The binder, a nanobody, covers a mostly acidic surface of the bacterial large ribosomal subunit protein uL22, made up of helices, neighbouring strands and loops, and a stretch near the end of the chain. All structures and binding effects here come from computation, not measurement.

Target sequence: MAFAVARARYLRIAPRKLRLVADLIRGKTVEEARTMLAYSLKRGAPLLSKVLESAVANAEYVATERNERIDSEEMLVTWITVDEGPTLRRFRPQPRGRATRIRKRSSHVELWLGEAVEAEEGAGVKATR

Starting nanobody: DVQLVESGGGVVQPGGSLRLSCVASGYPVSRLYTGWYRQAPGKEREKVAHITTDGMLFYADSAKGRFTISRDESKNTVYLQMNSLRPEDTAAYYCRAINPERLIRYWGQGTLVTVSS

This is the structural model for those sequences.
């Protein structure tokens, strides 16, 4: 069984906005997720694409260390969470007036990939489990 | 537990057509990632086409424009329509399903396709 994790912290996007994109790829294969993110116009898509590719690279590294072959495109996004990061208060300069207070939200992402295992054969085949 | 049964293989002339069927049992095909792989003698098994739970379609370059994957949820069946067949399409064709909720992959026993003069 192969799995990989990638994390990204302090992404400059509100968690609610990023969760909409995360929901699109939860439970999808890497191949599907790449396609969905590549065609998405959401600002969170390039951010999650980077996290996804990091997880794929981690999976391929682990497989290489174990002398295993994997089909990384058929791995699944088994877990993805978007947590609230720190909110930064900033001021936007305005002409002849007081600066406007703004909030810059951030997000932390954790993404897991898992490999499907072959179904266990129960009848007609003598196999180790 | 999911079981997959392929049918529709046979011998055809170049330029001919075949439709492969994969009947799934034990789980709704709409909740599986299903697809077709093939393995010619002496070659590695290769992806041909697959359909996702959401209905997205993916094709290998060798299949684009000639093969069509589809799904009939009422019959719990996945099809591969193969048109304009060529001798290099000769292979054993396997249905494969992945249950994303359990992370389990299932294979059918295969159906042979032979394209020859």
């Amino acid at each position: 069984m192969a799995f990989a994790v990638a994390r990204a912290r302090y992404l400059r996007i509100a968690p609610r906005k990023l969760r909409l994109v995360a929901d699109l790829i939860r439970g999808k294969t890497v191949e599907e997720a790449r396609t969905m993110l590549a065609y998405s116009l959401k600002r969170g898509a390039p951010l999650l694409s980077k996290v996804l590719e990091s997880a794929v690279a981690n999976a391929e590294y682990v497989a290489t260390e174990r002398n295993e072959r994997i089909d990384s495109e058929e791995m699944l996004v088994t877990w993805i969470t978007v947590d609230e990061g720190p909110t930064l208060r900033r001021f936007r300069p305005q002409p002849r007036g007081r600066a406007t207070r703004i909030r810059k939200r951030s997000s932390h992402v954790e993404l897991w990939l898992g490999e499907a295992v072959e179904a266990e054969e129960g009848a007609g085949v003598k196999a180790t489990r | 537990d999911v079981q997959l049964v392929e049918s529709g293989g046979g011998v055809v002339q170049p330029g001919g057509s075949l439709r492969l069927s994969c009947v799934a049992s034990g789980y709704p095909v709409s909740r599986l990632y299903t697809g077709w792989y093939r393995q010619a003698p002496g070659k590695e098994r290769e992806k041909v086409a697959h359909i996702t739970t959401d209905g997205m379609l993916f094709y290998a370059d060798s299949a684009k424009g000639r093969f069509t994957i589809s799904r009939d949820e009422s019959k719990n069946t996945v099809y591969l329509q193969m048109n304009s067949l060529r001798p290099e399409d000769t292979a054993a064709y396997y249905c494969r399903a992945i249950n994303p909720e359990r992370l389990i992959r299932y294979w059918g026993q295969g159906t042979l396709v032979t394209v020859s003069s």

Residues are numbered sequentially along each chain, not by an antibody scheme. Every change is made in the binder, on the best design so far, which at first is the starting nanobody.

## Design 1

Q: Tyr33 in CDR1 packs on target Thr29, Glu32 and Leu76 and hydrogen-bonds to Glu32 and the Gly27 backbone. In CDR3, Ile98 grazes the target and Ile104 rests on its Ala119. Are Tyr33 to His, Ile98 to Val and Ile104 to Glu together predicted to be favourable or unfavourable for binding?

A: Strongly unfavourable, with no reliable pose. Adding a carboxylate near an acidic surface may contribute.

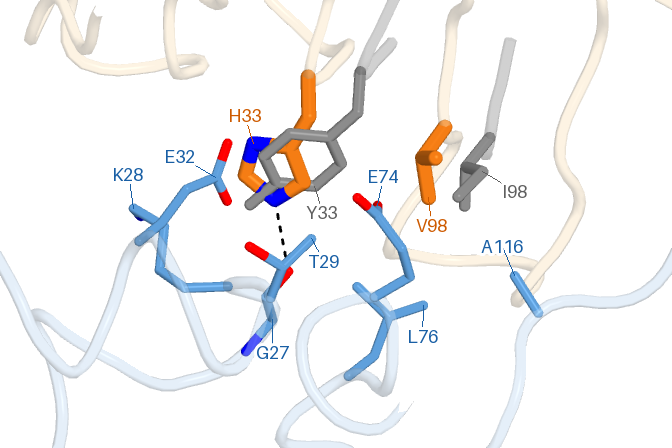
Tyr33 to His and Ile98 to Val near target Thr29, Glu32 and Leu76, with old side chains gray, new ones orange and target residues blue. These views use one predicted model apiece and draw its polar contacts as dashes; a bond that most other predictions lack is treated as absent in the text.

## Design 2

Q: Arg105 in CDR3 forms salt bridges with target Glu74 and Glu118. Claim: with Arg105 to Ala and Tyr33 to Asn, predicted binding about equals that of the best design so far. True or false?

A: True. Asn33 hardly reaches the target, but Ala105 keeps the backbone hydrogen bonds to target Val117 and Ala119, and binder Arg96 picks up Glu118. Neither original side chain appears essential.

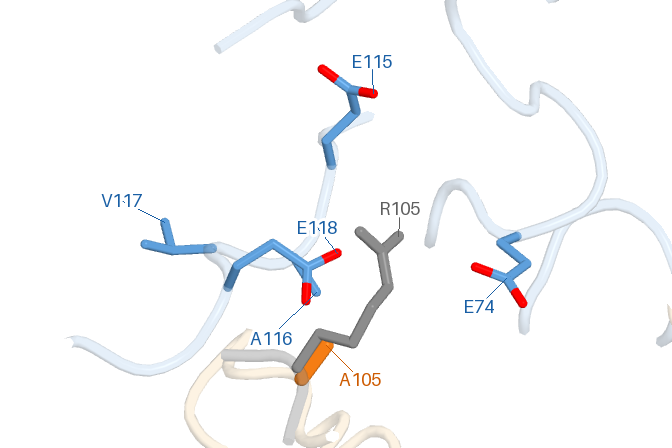
Arg105 to Ala beside target Glu74, Val117 and Glu118.

## Design 3

Q: Arg96 in CDR3, like Arg105, pairs with target Glu74. Is Arg96 to Ile with Arg105 to Ser predicted to improve on the best design so far?

A: No, it is a step backward, and its placement is uncertain. Removing both positive charges may leave Glu74 short of partners.

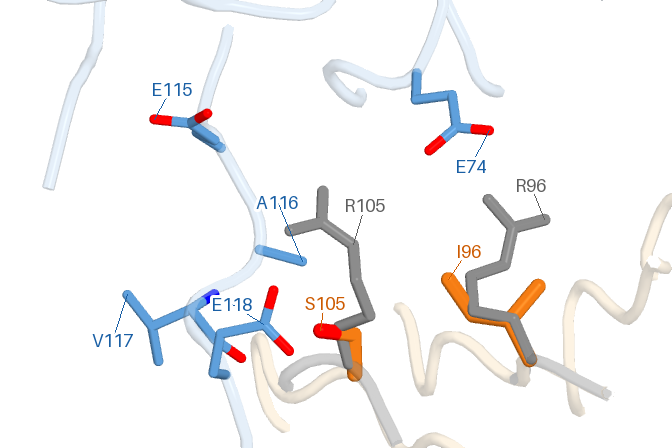
Arg105 to Ser and Arg96 to Ile, laid onto the earlier design's pose, near target Glu74 and Glu118.

## Design 4

Q: Phe58 in CDR2 lies against target Glu31, Glu32 and Thr35. State whether Phe58 to Val, with Pro replacing the Glu74 partner Arg96, is predicted to be favourable or unfavourable.

A: Very unfavourable. No dependable pose emerges. Valine offers less packing surface, and proline removes a charge and may distort the strand; either could be responsible.

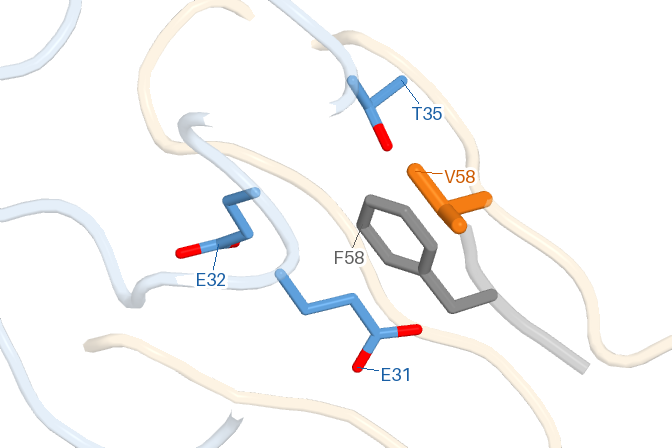
Phe58 to Val beside target Glu31, Glu32 and Thr35.

## Design 5

Q: His50 in CDR2 hydrogen-bonds to target Glu31, near Phe58, while Pro100 in CDR3 brushes target Gly27 and Leu76. Claim: His50 to Asn, Phe58 to Asn and Pro100 to Tyr leave predicted binding about the same. True or false?

A: False; it is much worse, and the complex cannot be modelled with confidence. Losing the ring at 58 is again one possible cause.

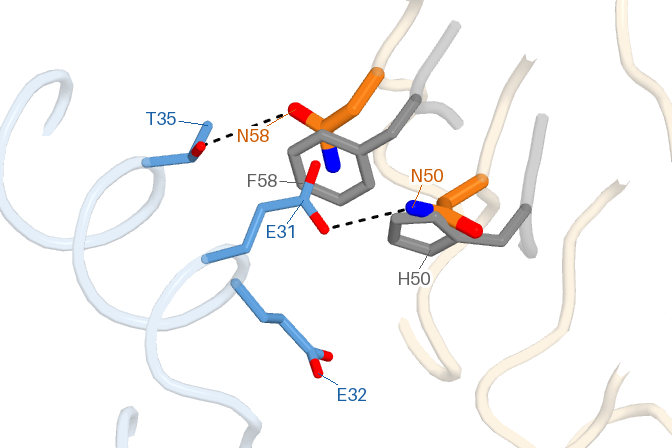
Phe58 to Asn and His50 to Asn near target Glu31, Glu32 and Thr35.

## Design 6

Q: Thr52 in CDR2 hydrogen-bonds to target Glu32. Leu103 in CDR3 packs on target Leu76 and Thr78 and bonds through its backbone to Val117. Would Thr52 to Lys with Leu103 to Val be a predicted improvement?

A: No, a large step backward, without a trustworthy pose. Lysine may be too long for this spot despite its charge, or valine too short to reach the strand.

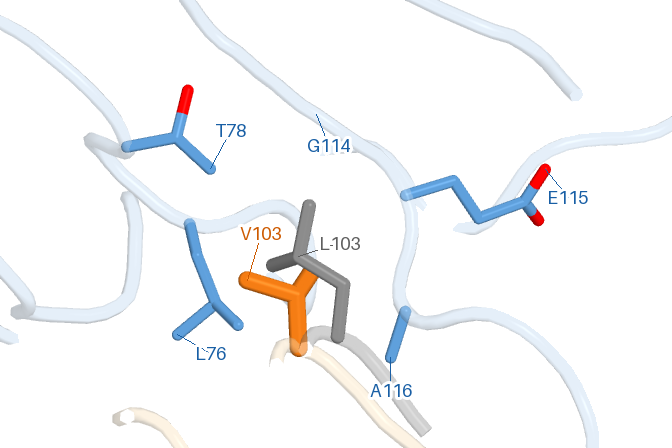
Leu103 to Val beside target Leu76, Thr78 and Ala116.

## Design 7

Q: Ile104 touches target Ala119, and Arg105 pairs with target Glu74 and Glu118. Is Ile104 to Val with Arg105 to Leu expected to be favourable or unfavourable?

A: Neither; it looks neutral. Val104 still touches Ala119, and Leu105 packs along target Ala116, Val117 and Glu118, though binder Trp107 loses its hydrogen bond to Glu118. Packing may roughly compensate for the lost salt bridges.

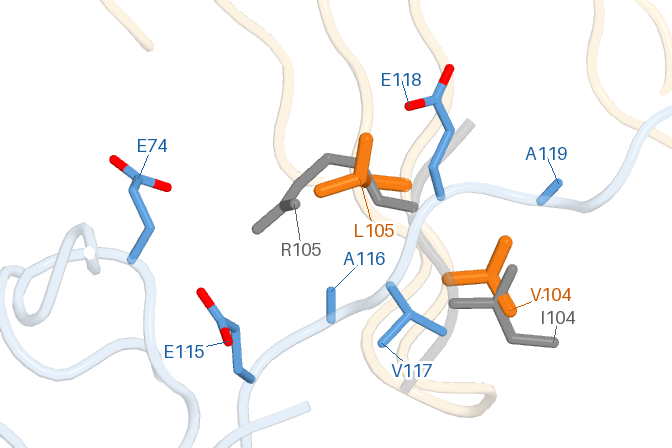
Arg105 to Leu and Ile104 to Val along target Ala116 to Ala119.

## Design 8

Q: Asp54 in CDR2 pairs with target Lys28, while Phe58 and Leu103 pack on the target's helix and strand. Claim: Asp54 to Pro, Phe58 to Glu and Leu103 to Ser leave predicted binding about equal. True or false?

A: False; it is worse, and the pose is unresolved. Plausibly, Glu58 is repelled by the helix's glutamates and Ser103 gives up hydrophobic contact.

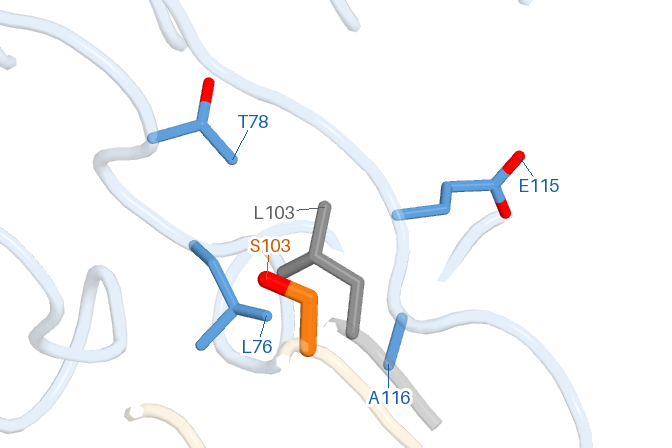
Leu103 to Ser near target Leu76 and Thr78.

## Design 9

Q: The hydroxyl-bearing Tyr33 and Thr52 both hydrogen-bond to target Glu32, and Leu103 sits on target Leu76. Do Tyr33 to Phe, Thr52 to Phe and Leu103 to Tyr give a predicted improvement?

A: No, they do far worse and yield no credible pose. Both hydroxyls are gone, and the new rings at 52 and 103 may crowd the interface.

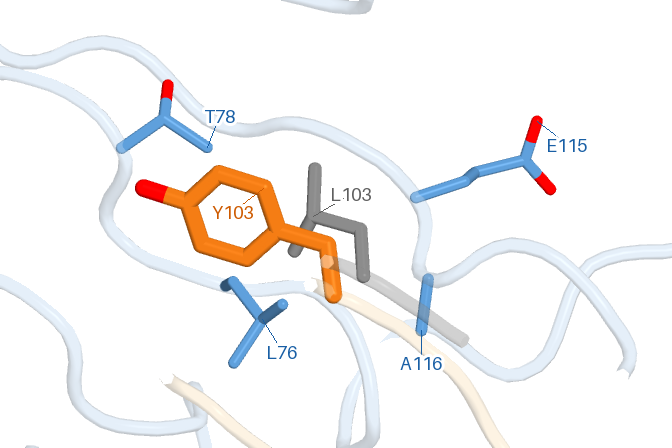
Leu103 to Tyr near target Leu76, Thr78 and Ala116.

## Design 10

Q: Tyr33 lies on target Thr29 and Glu32, and Arg105 reaches target Glu74 and Glu118. State whether Tyr33 to Asn with Arg105 to Phe is predicted to be favourable or unfavourable.

A: Strongly favourable, and this becomes the best design so far. Asn33 hydrogen-bonds to Glu32, while Phe105 packs on target Ala116, Val117 and Glu118 and retains the backbone bonds. Design 2 differs only in having Ala105, so the gain over it belongs to phenylalanine. Leucine touched the same residues in design 7, which suggests that the broad, flat ring fits them better.

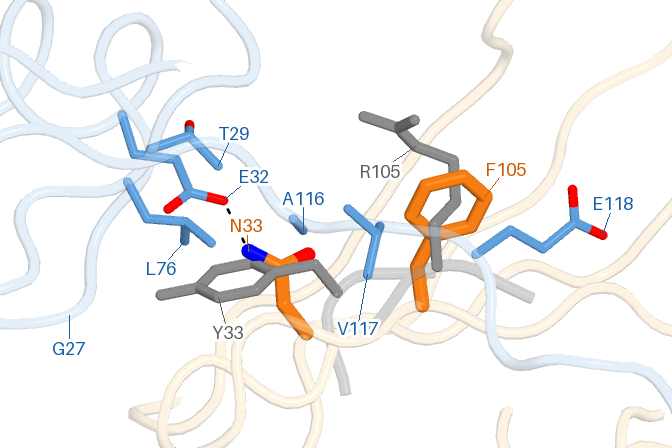
Arg105 to Phe and Tyr33 to Asn with target Glu32, Ala116, Val117 and Glu118.

## Design 11

Q: Asn33 now hydrogen-bonds to target Glu32, and Leu103 packs on target Leu76, Thr78 and Ala116. Claim: with Asn33 to Tyr and Leu103 to Met, predicted binding about matches the best design so far. True or false?

A: False; it is worse. Tyr33 adds packing on target Thr29 and Glu32, and Met103 extends to target Gly114 and Glu115. However, the pose shifts: binder His50 trades Glu32 for Glu31, and binder Asp54 comes close to Glu32. That repulsion may offset the added packing.

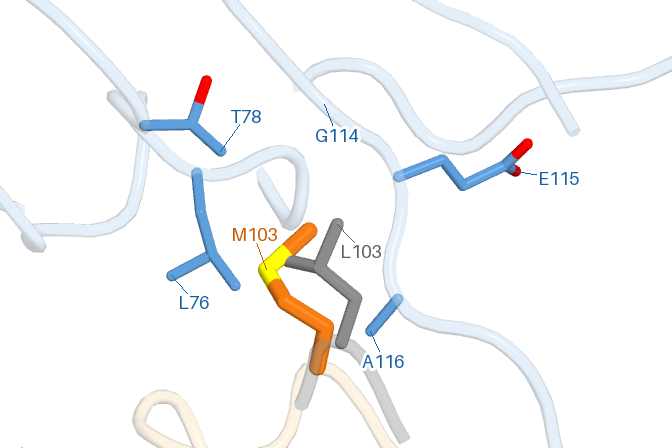
Leu103 to Met among target Leu76, Thr78, Gly114, Glu115 and Ala116.

## Design 12

Q: In the best design so far, His50 and Asn33 both hydrogen-bond to target Glu32, and Leu103 rests on the target's strand. Are Asn33 to Tyr, His50 to Arg and Leu103 to Met a predicted improvement?

A: Yes, and all three are carried forward. Arg50 forms a salt bridge with target Glu31, Tyr33 bonds to Glu32 and the target's Thr29 backbone, and Met103 again spreads out. Binder Lys47 moves from target Glu31 and Glu74 to Asp71 and Glu73. Only Arg50 separates this from design 11, so it makes the difference, probably because a long, positive side chain suits the acidic cluster.

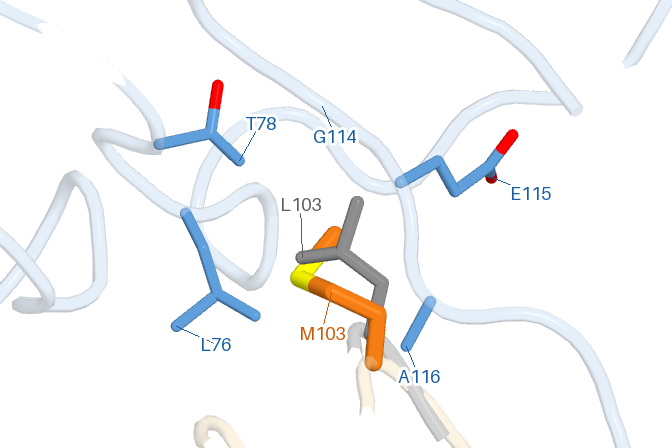
Leu103 to Met against target Leu76, Thr78, Gly114, Glu115 and Ala116.

## Design 13

Q: Asp54 pairs with target Lys28 but also sits near target Glu32, and Arg96 pairs with target Glu74. Is Asp54 to Ser with Arg96 to Lys predicted to be favourable or unfavourable?

A: Favourable, giving a new best design so far. Ser54 hydrogen-bonds to Glu32, and Lys96 keeps the Glu74 salt bridge while also packing against it. Relief of repulsion may outweigh the lost Lys28 pairing, though neither change is tested alone.

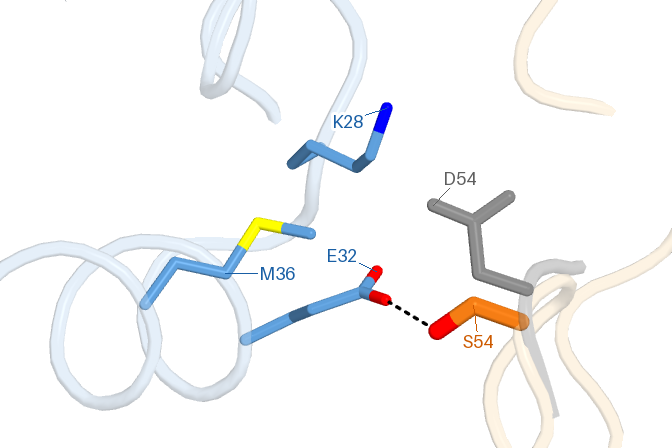
Asp54 to Ser near target Lys28, Glu32 and Met36.

## Design 14

Q: Tyr33 packs on target Lys28, Thr29 and Glu32, and Met56 in CDR2 on target Glu32 and Thr35. Claim: Tyr33 to Asp with Met56 to Phe leaves predicted binding about the same. True or false?

A: False; it is worse. Phe56 adds contact with target Met36, and Asp33 hydrogen-bonds to Thr29 but puts a negative charge beside Glu32. Since small, neutral asparagine was tolerated at 33 earlier, charge is a likelier culprit than size.

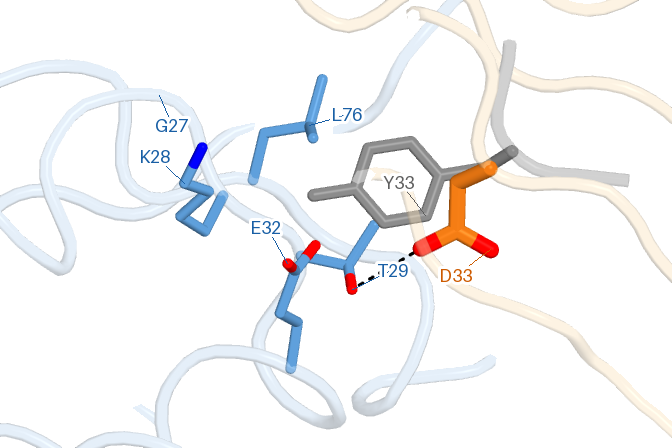
Tyr33 to Asp near target Lys28, Thr29 and Glu32.

## Design 15

Q: Tyr33 bonds to target Thr29 and Glu32, Arg50 now pairs with target Glu31, Asp71 and Glu74, and Met103 reaches target Gly114 to Ala116. Do Tyr33 to Asp, Arg50 to His and Met103 to Leu improve on the best design so far, as modelled?

A: No, they are a step backward. Asp33 only skims Thr29, His50 merely hydrogen-bonds to Glu31, and Leu103 keeps target Leu76 and Thr78 but trades Gly114 to Ala116 for Ala127. The lost salt bridges probably contribute.

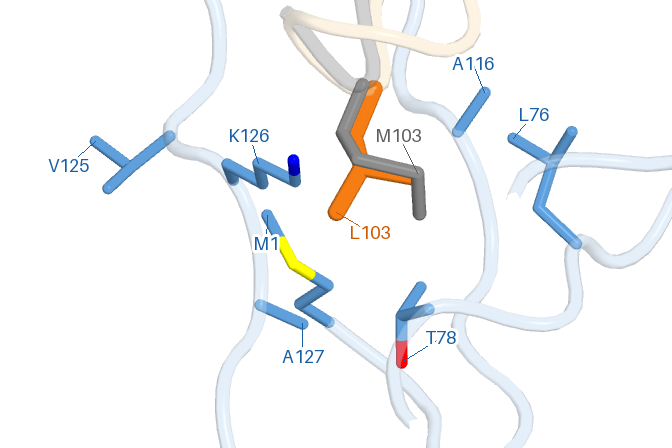
Met103 to Leu near target Leu76, Thr78 and Ala127.

## Design 16

Q: Arg50 and Lys96 both pair with target Glu74, and Phe105 covers target Ala116 to Glu118. State whether Arg50 to His, Lys96 to Arg and Phe105 to Arg are predicted to be favourable or unfavourable.

A: Unfavourable. Arg96 keeps Glu74, Arg105 pairs with Glu74 and Glu118, and His50 contacts only target Glu31. The new salt bridges apparently cannot make up for losing Arg50 and the ring at 105.

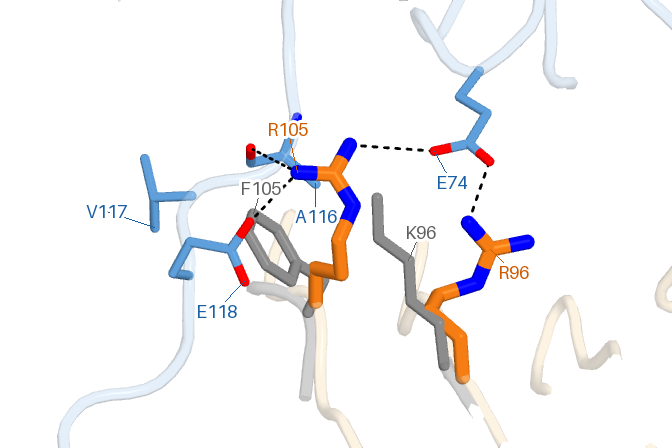
Phe105 to Arg and Lys96 to Arg near target Glu74, Ala116 and Glu118.

## Design 17

Q: Arg50 sits in the target's acidic cluster, and Phe105 lies along target Ala116 to Glu118. Claim: Arg50 to His and Phe105 to Arg, with Lys96 retained, leave predicted binding about equal. True or false?

A: False; it is worse. His50 has only a faint contact with target Glu31, while Arg105 pairs with Glu118 but no longer packs on Val117. This pair is thus costly even with position 96 unchanged, in line with the earlier gains from Arg50 and Phe105.

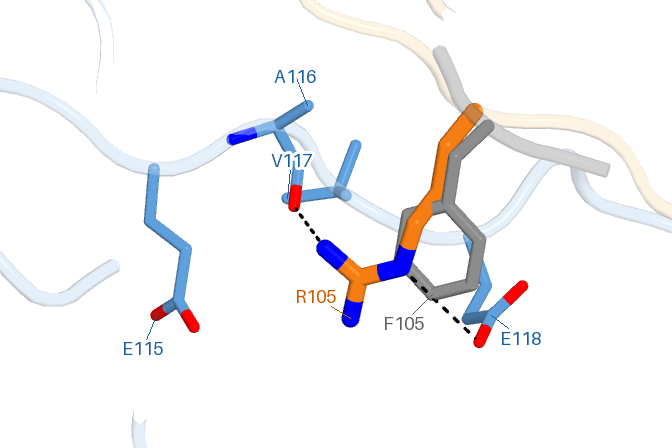
Phe105 to Arg beside target Ala116, Val117 and Glu118.

## What this target wants

Design 13 is the best overall, predicted to bind far better than the start, with a confidently modelled interface. It carries His50 to Arg, Asp54 to Ser, Arg96 to Lys, Leu103 to Met and Arg105 to Phe.

Final sequence: DVQLVESGGGVVQPGGSLRLSCVASGYPVSRLYTGWYRQAPGKEREKVARITTSGMLFYADSAKGRFTISRDESKNTVYLQMNSLRPEDTAAYYCKAINPERMIFYWGQGTLVTVSS

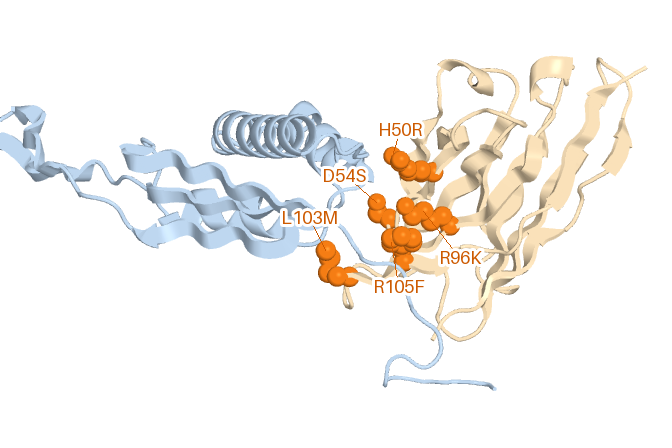
The final complex, with the target pale blue, the binder pale orange and side chains that differ from the start as orange spheres.

The predictions most clearly favour arginine at binder position 50, facing target Glu31, Asp71 and Glu74, and an aromatic ring at 105, lying on target Ala116 to Glu118. The backbone at 103 and 105 should stay paired with target Val117 and Ala119.

With less direct evidence, they favour a positive residue at 96 for target Glu74, neutral hydrogen-bond donors at 33, 52 and 54 around target Glu32, phenylalanine at 58 on the helix, and methionine or leucine at 103 over target Leu76 and Thr78.

They argue against acidic side chains near Glu32, bulky ones at 52, short ones at 58 or 103, and losing the charge at 96, although each was tried only alongside other changes. Even on this acidic surface, positive charge is not favoured everywhere: at 105, a well-packed ring is predicted to serve better.